Engineer: The target is a dinitrogenase iron-molybdenum cofactor biosynthesis domain-containing protein from Paenibacillus.

Target sequence: MKIAFASNGGRTLDCHFGQCTAFAIFEFGEKGYRLLETRTLPVLQEETEECDKFQQRVDQIRDCTVLFVVKIGGDAVKKVLEAGIILLQSEQGSEIVPQLDQLRLMLKERPPLWLVKALNKGK

Starting nanobody, numbered sequentially along its chain: EVQLLESGGGEVQPGGSLRLSCAASGFTLSSYAMSWYRQAPGKQREWVSTISTDGSTSYAESVKGRFTISRDNAKNTLYLQMSSLRAEDTAVYYCARMVRRRVGTIIRIEIDVWGQGTLVTVKP

Folding the sequences together gives this model.
């Protein structure tokens, strides 16, 4: 499955979902994980409505099953959940690789149903 | 057992009004952020409105000024007052409970309970 991280620098969760300039996209599965790509977000015009900005950001990750953020506003939360994307929030300053390692540990020990279902979707 | 049961849907003329209800059981409704979503035939499910635990409200741009979300804590019931209804408001309306689940240092933000839905049809 694909996991998106809202990250300007590609190493840490360092930005609010509504203000990030990039998504780091990882392939994740039982065999491990690897960085697939960094998706640079398009520059939005000042007159673009805030809900349209969130929709455009969600559209950039519709092929992803999981989104990690450090911060996300309530309106954006609804758009992410509307898209059927699993939304995970990490503590400020969290590094991306430790988050992936935590998910692998959950798979190894006692995987929650949502994680098993996410892996089985075939995307 | 946690359950949500929507009611109040029906047929209405353009410009008409309806009030949807969502009866919650198995939990205290005011302890959670609660939302309305809708799904028109052949379309993806769409967020409509949310009321947070502190009582603050938010709305999708398409329904602002026409819809009002509220709750009655004594009845443990969520409401959606719809007015100035249009043909594009035709959909099955669902109430939803939002939860935050801690897993180590990660918080999963999710909708863990959906109602069965109530159909609203706005006829030409």
């Amino acid at each position: 499955m694909k996991i998106a991280f809202a990250s300007n620098g590609g190493r840490t969760l360092d930005c609010h979902f509504g203000q990030c300039t990039a998504f780091a996209i990882f392939e994740f599965g039982e065999k491990g994980y690897r960085l697939l790509e960094t998706r640079t977000l398009p520059v939005l015009q000042e007159e673009t409505e805030e809900c349209d900005k969130f929709q455009q950001r969600v559209d950039q990750i519709r092929d992803c099953t999981v989104l990690f953020v450090v911060k996300i506003g309530g309106d954006a939360v609804k758009k992410v959940l509307e898209a059927g994307i699993i939304l995970l929030q990490s503590e400020q300053g969290s590094e991306i690789v430790p988050q992936l390692d935590q998910l692998r540990l959950m798979l190894k020990e006692r995987p929650p149903l949502w994680l098993v279902k996410a892996l089985n979707k075939g995307k | 057992e946690v359950q949500l049961l929507e009611s109040g849907g029906g047929e209405v003329q353009p410009g008409g009004s309806l009030r949807l209800s969502c009866a919650a059981s198995g939990f205290t409704l005011s302890s959670y952020a609660m939302s309305w979503y809708r799904q028109a035939p052949g379309k993806q499910r769409e967020w409509v409105s949310t009321i947070s635990t502190d009582g603050s409200t938010s709305y999708a741009e398409s329904v602002k000024g026409r819809f009002t979300i509220s709750r009655d804590n004594a009845k443990n019931t969520l409401y959606l007052q719809m007015s100035s209804l249009r043909a594009e408001d035709t959909a099955v309306y669902y109430c939803a409970r939002m939860v935050r689940r801690r897993v180590g240092t990660i918080i999963r933000i999710e909708i863990d309970v959906w109602g069965q839905g109530t159909l609203v049809t706005v006829k030409p």

Analyst: All structures and outcomes here are computed predictions, untested by experiment.

Engineer: What does p.Ile109Leu in the binder's CDR3 do?

Analyst: It is predicted to diminish binding sharply. Ile109 pairs its backbone with target Leu87 and rests against Leu87 and Gln89. With leucine, no reliable binding arrangement emerges. The two are isomers, so shape probably matters here.

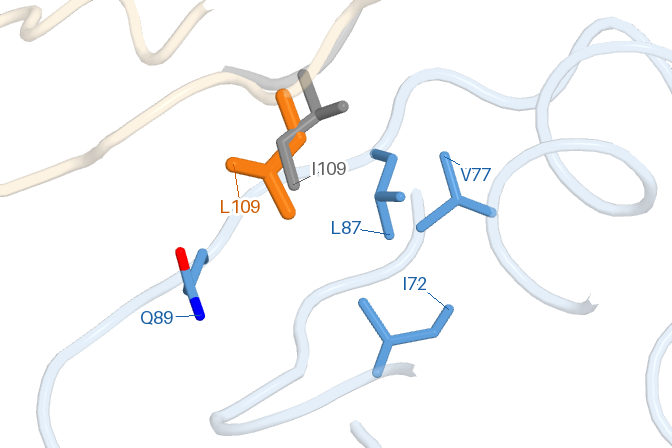
Binder p.Ile109Leu, with the old side chain gray, the new one orange, and target residues including Leu87 and Gln89 blue. Each close-up shows one of several predicted models, with close polar atoms joined by dashes; the text follows the consensus of the predictions, so the two can differ.

Engineer: And p.Ile106Val, in the same loop?

Analyst: Predicted binding is essentially unchanged, so the start remains the incumbent. The shorter side chain keeps target Leu88 and trades Phe68 and Gln102 for Gln89 and Ser90, apparently an even exchange.

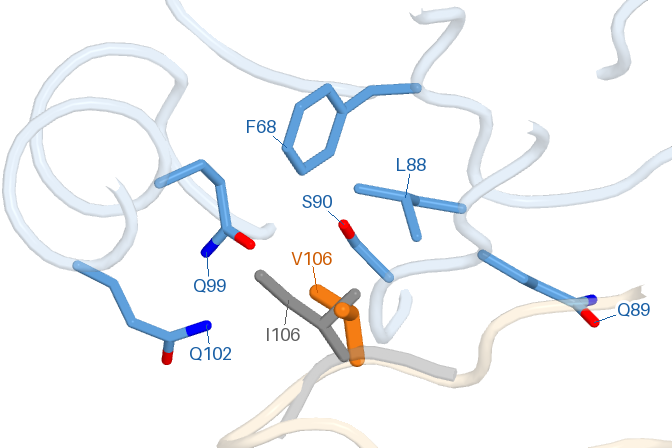
Binder p.Ile106Val with target Phe68, Leu88, Gln89 and Ser90.

Engineer: What about p.Ile106Met, p.Ile107Trp and p.Ile109Trp together?

Analyst: They are predicted to diminish binding. In the incumbent, Ile107 and Ile109 form backbone hydrogen bonds with a target strand at Gln89 and Leu87. The variant cannot be placed with confidence. Bulky rings may disturb that pairing, but no single substitution can be blamed.

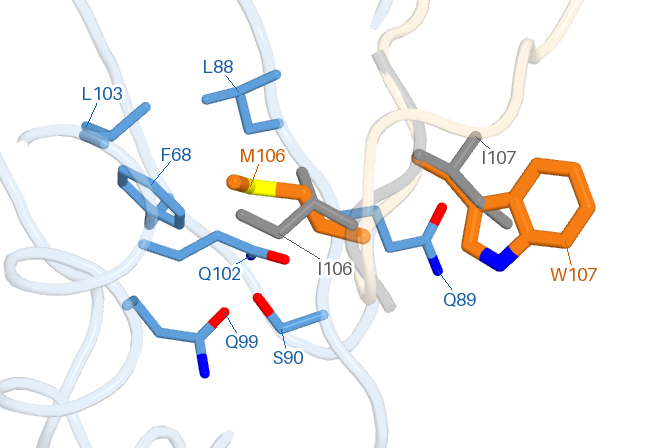
Binder p.Ile106Met and p.Ile107Trp with target Phe68, Leu88 and Gln89.

Engineer: How does p.Ile106Trp fare?

Analyst: It is predicted to boost binding greatly and becomes the incumbent. Tryptophan keeps target Phe68, Leu88 and Gln102, adds Ser90, Leu103 and Met106, and both touches and hydrogen-bonds to Gln99. Its broad ring seems to fill a largely hydrophobic pocket between strands and helix. Binder Ile109 also gains target Val77.

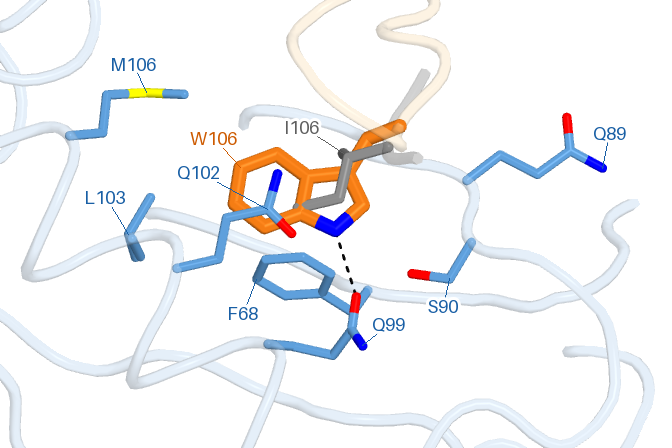
Binder p.Ile106Trp with target Phe68, Gln99, Leu103 and Met106.

Engineer: What happens with p.Ser58Ala in CDR2?

Analyst: This substitution is predicted to diminish binding. Serine hydrogen-bonds to target Lys78, whereas alanine only grazes Asp75. Removing the lysine's polar partner is the likely cost.

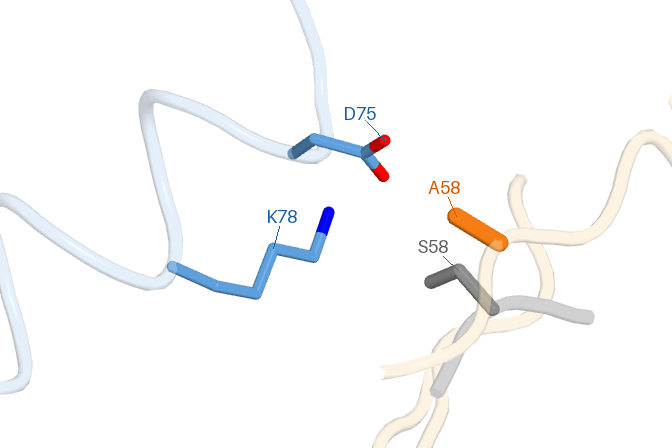
Binder p.Ser58Ala with target Asp75 and Lys78.

Engineer: And p.Met98Ile, p.Trp106Pro and p.Arg108Phe, all in CDR3?

Analyst: That combination is predicted to diminish binding severely, leaving no dependable complex. In the incumbent, Met98 brushes the target, Trp106 fills the pocket, and Arg108 lies on target Ile86, Leu88 and Trp114. Proline removes the large ring and constrains the backbone, a plausible cause, though its effect is not isolated.

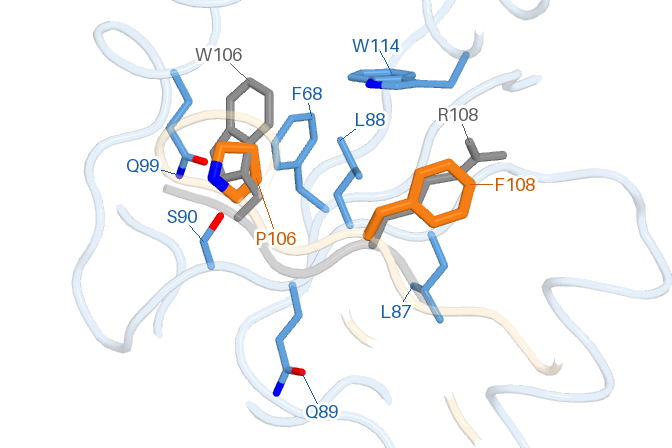
Binder p.Trp106Pro and p.Arg108Phe with target Phe68, Leu88 and Trp114.

Engineer: What does p.Arg108Val do alone?

Analyst: Predicted binding holds level, and the incumbent stays. Valine keeps target Leu88 and Trp114 but loses Ile86, suggesting the positive charge is dispensable. Among other shifts, binder Gln44 gains a hydrogen bond to target Arg62, while binder Thr105 loses one to Gln102.

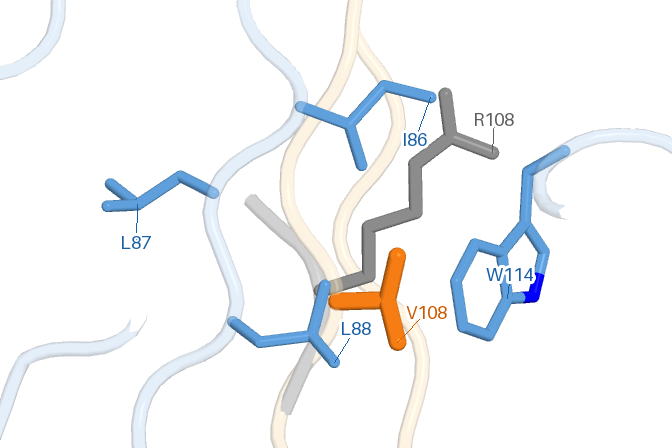
Binder p.Arg108Val with target Ile86, Leu88 and Trp114.

Engineer: How about another aromatic, p.Trp106Tyr?

Analyst: It is predicted to diminish binding. Tyrosine retains much of the pocket and hydrogen-bonds to the backbone of target Gln99, but loses target Ser90 and Met106. The smaller ring probably fills the space less completely.

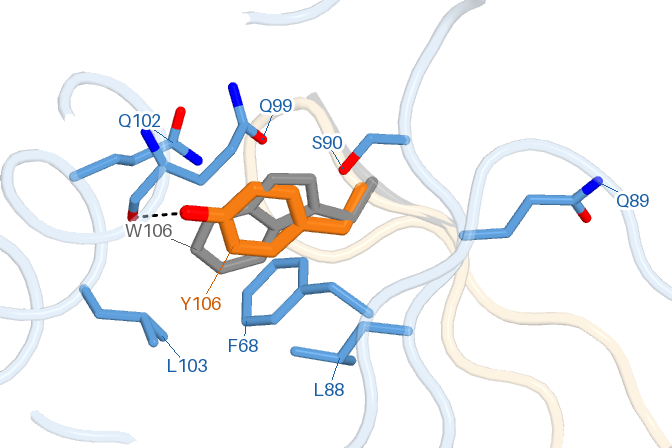
Binder p.Trp106Tyr with target Phe68, Ser90, Gln99 and Leu103.

Engineer: What comes of combining p.Ser58Asp, p.Arg108Val and p.Ile109Thr?

Analyst: This variant is predicted to boost binding, and all three substitutions enter the incumbent. Asp58 turns the hydrogen bond with target Lys78 into a salt bridge, despite the like charge of nearby Asp75. Val108 again touches target Leu88 and Trp114. Thr109 keeps the backbone pairing with Leu87 and swaps target Val77 for Leu81.

Elsewhere, binder Gln44, Met98 and Glu110 gain contacts, while Thr50 and Val103 lose theirs. Since valine alone is neutral, the salt bridge or threonine may be responsible, but their shares cannot be separated.

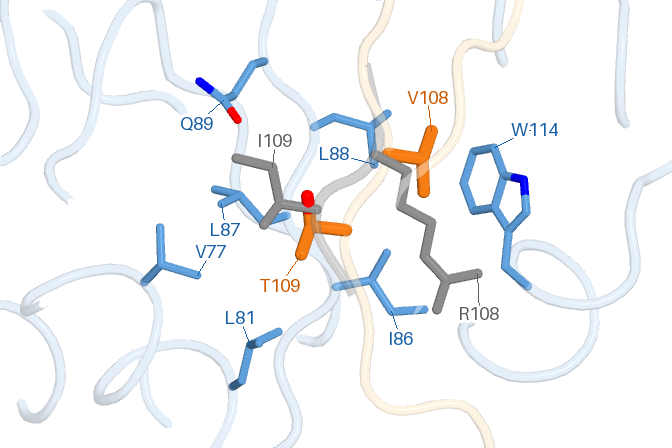
Binder p.Ile109Thr and p.Arg108Val with target Leu81, Leu87, Leu88 and Trp114.

Engineer: Further along CDR3, what about p.Ile111Ser?

Analyst: Serine is predicted to diminish binding. Isoleucine sits against Leu81 on a target helix, which the small polar replacement scarcely reaches. That leucine appears to need hydrophobic cover.

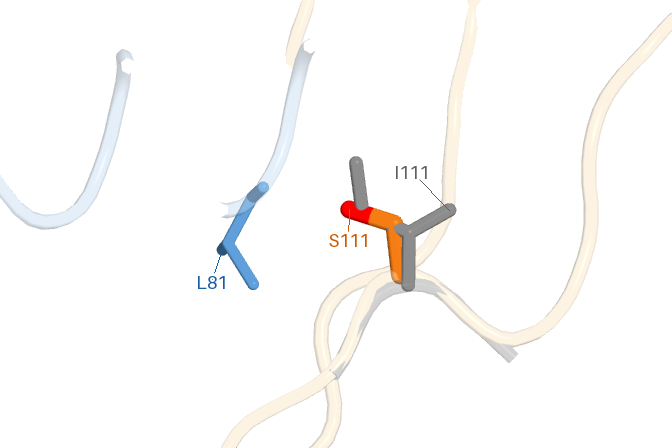
Binder p.Ile111Ser with target Leu81.

Engineer: And p.Met98Tyr, near the start of that loop?

Analyst: It too is predicted to diminish binding. Both residues contact target Leu81, so that contact does not explain it. Binder Thr109 loses Leu81, however, and binder Asp112 loses a backbone hydrogen bond to target Lys117, so the rigid ring may displace the loop.

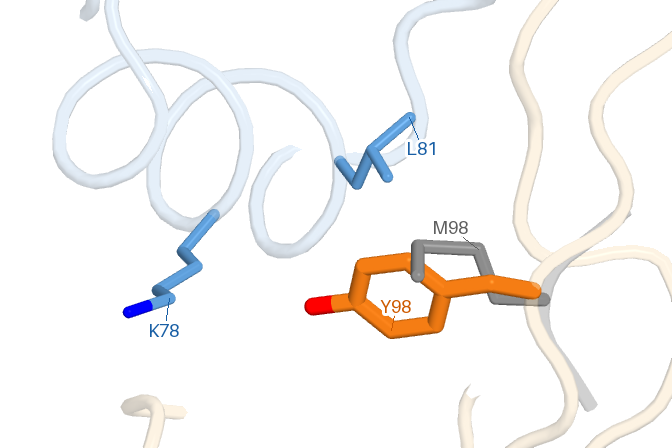
Binder p.Met98Tyr with target Lys78 and Leu81.

Engineer: What does p.Glu110Asp do in CDR3?

Analyst: It leaves predicted binding about the same and is not kept. Aspartate holds on to target Ile86 and adds a salt bridge to Lys117, whose backbone hydrogen-bond partner shifts from binder Asp112 to Ile111. The cost of stripping water from the charges may cancel their attraction.

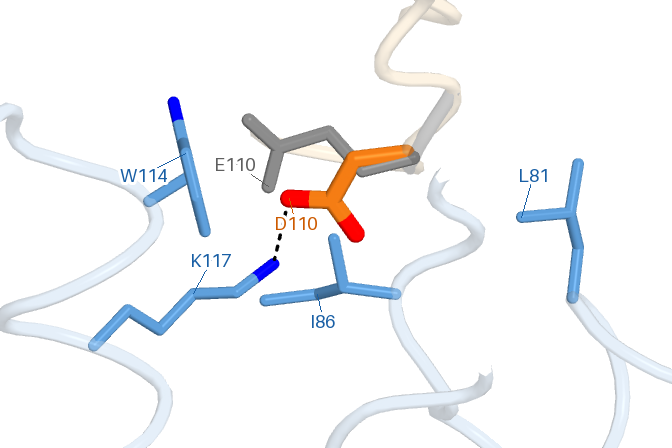
Binder p.Glu110Asp with target Ile86 and Lys117.

Engineer: And p.Glu110Met?

Analyst: Methionine is predicted to boost binding and joins the incumbent. It keeps target Ile86 and reaches Trp114, although binder Asp112 loses its bond to target Lys117. A flexible nonpolar chain seems to suit this hydrophobic patch better than either acid.

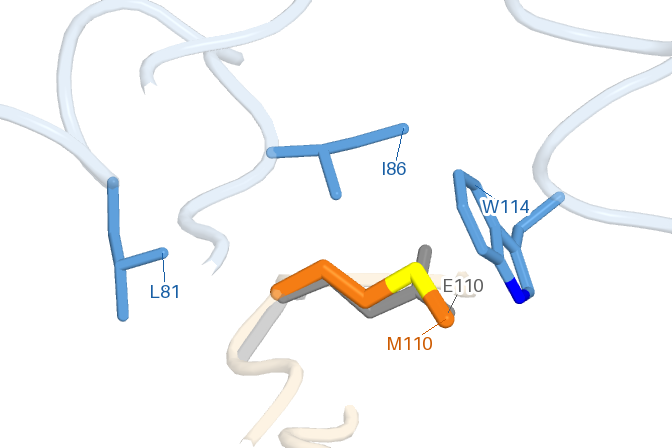
Binder p.Glu110Met with target Ile86 and Trp114.

Engineer: How do p.Trp106Ser, p.Thr109Ile and p.Met110Leu fare together?

Analyst: They are predicted to diminish binding. Ile109 and Leu110 keep their predecessors' contacts. Ser106 hydrogen-bonds to target Ser90 and Gln99 but gives up tryptophan's packing. The vacated pocket is the likeliest cause, though the other substitutions may contribute.

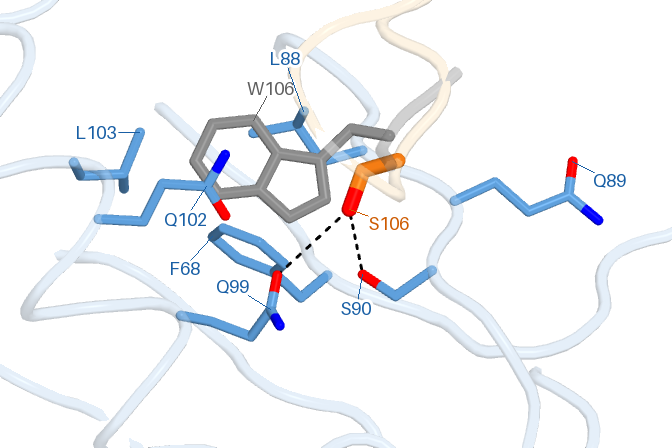
Binder p.Trp106Ser with target Phe68, Ser90 and Gln99.

Engineer: What about p.Thr109Ser?

Analyst: This is predicted to diminish binding. Serine preserves the backbone bond and packing with target Leu87 but loses Leu81. It lacks only threonine's methyl group, so that branch probably supplies useful packing and may favor an extended backbone.

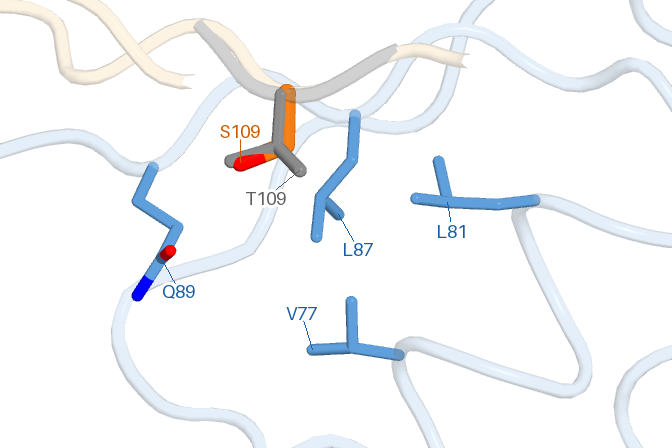
Binder p.Thr109Ser with target Leu81 and Leu87.

Engineer: Which design ranks highest overall?

Analyst: The incumbent carrying p.Ser58Asp, p.Ile106Trp, p.Arg108Val, p.Ile109Thr and p.Glu110Met. Together these are predicted to boost binding greatly over the start, with a confidently modelled interface.

Its sequence: EVQLLESGGGEVQPGGSLRLSCAASGFTLSSYAMSWYRQAPGKQREWVSTISTDGSTDYAESVKGRFTISRDNAKNTLYLQMSSLRAEDTAVYYCARMVRRRVGTWIVTMIDVWGQGTLVTVKP

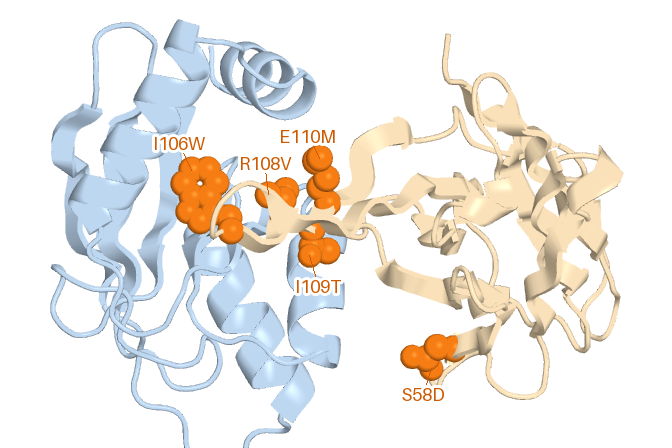
The whole final complex, with the target pale blue, the binder pale orange, and side chains that differ from the start as orange spheres.

Engineer: What does this target want from a binder?

Analyst: The predictions favor a CDR3 whose backbone at 107 and 109 pairs with target Gln89 and Leu87, anchored by tryptophan at 106 in the pocket beside target Phe68. Binder position 109 suits a beta-branched residue, threonine or isoleucine, while 108 accepts arginine or valine.

They also favor nonpolar cover, with binder Met110 on target Ile86 and Trp114, and binder Met98 and Ile111 on target Leu81. Position 58 suits a polar partner for target Lys78, aspartate in the best design. Framework residues Tyr37, Gln44, Arg45 and Trp47 complete the interface around target Arg62, Lys78 and Glu82, though no variant tests them.

The predictions argue against smaller residues at 106, leucine or serine at 109, alanine at 58, serine at 111 and tyrosine at 98. Proline or extra bulky rings along the pairing segment also look unfavorable, though they appear only in combinations.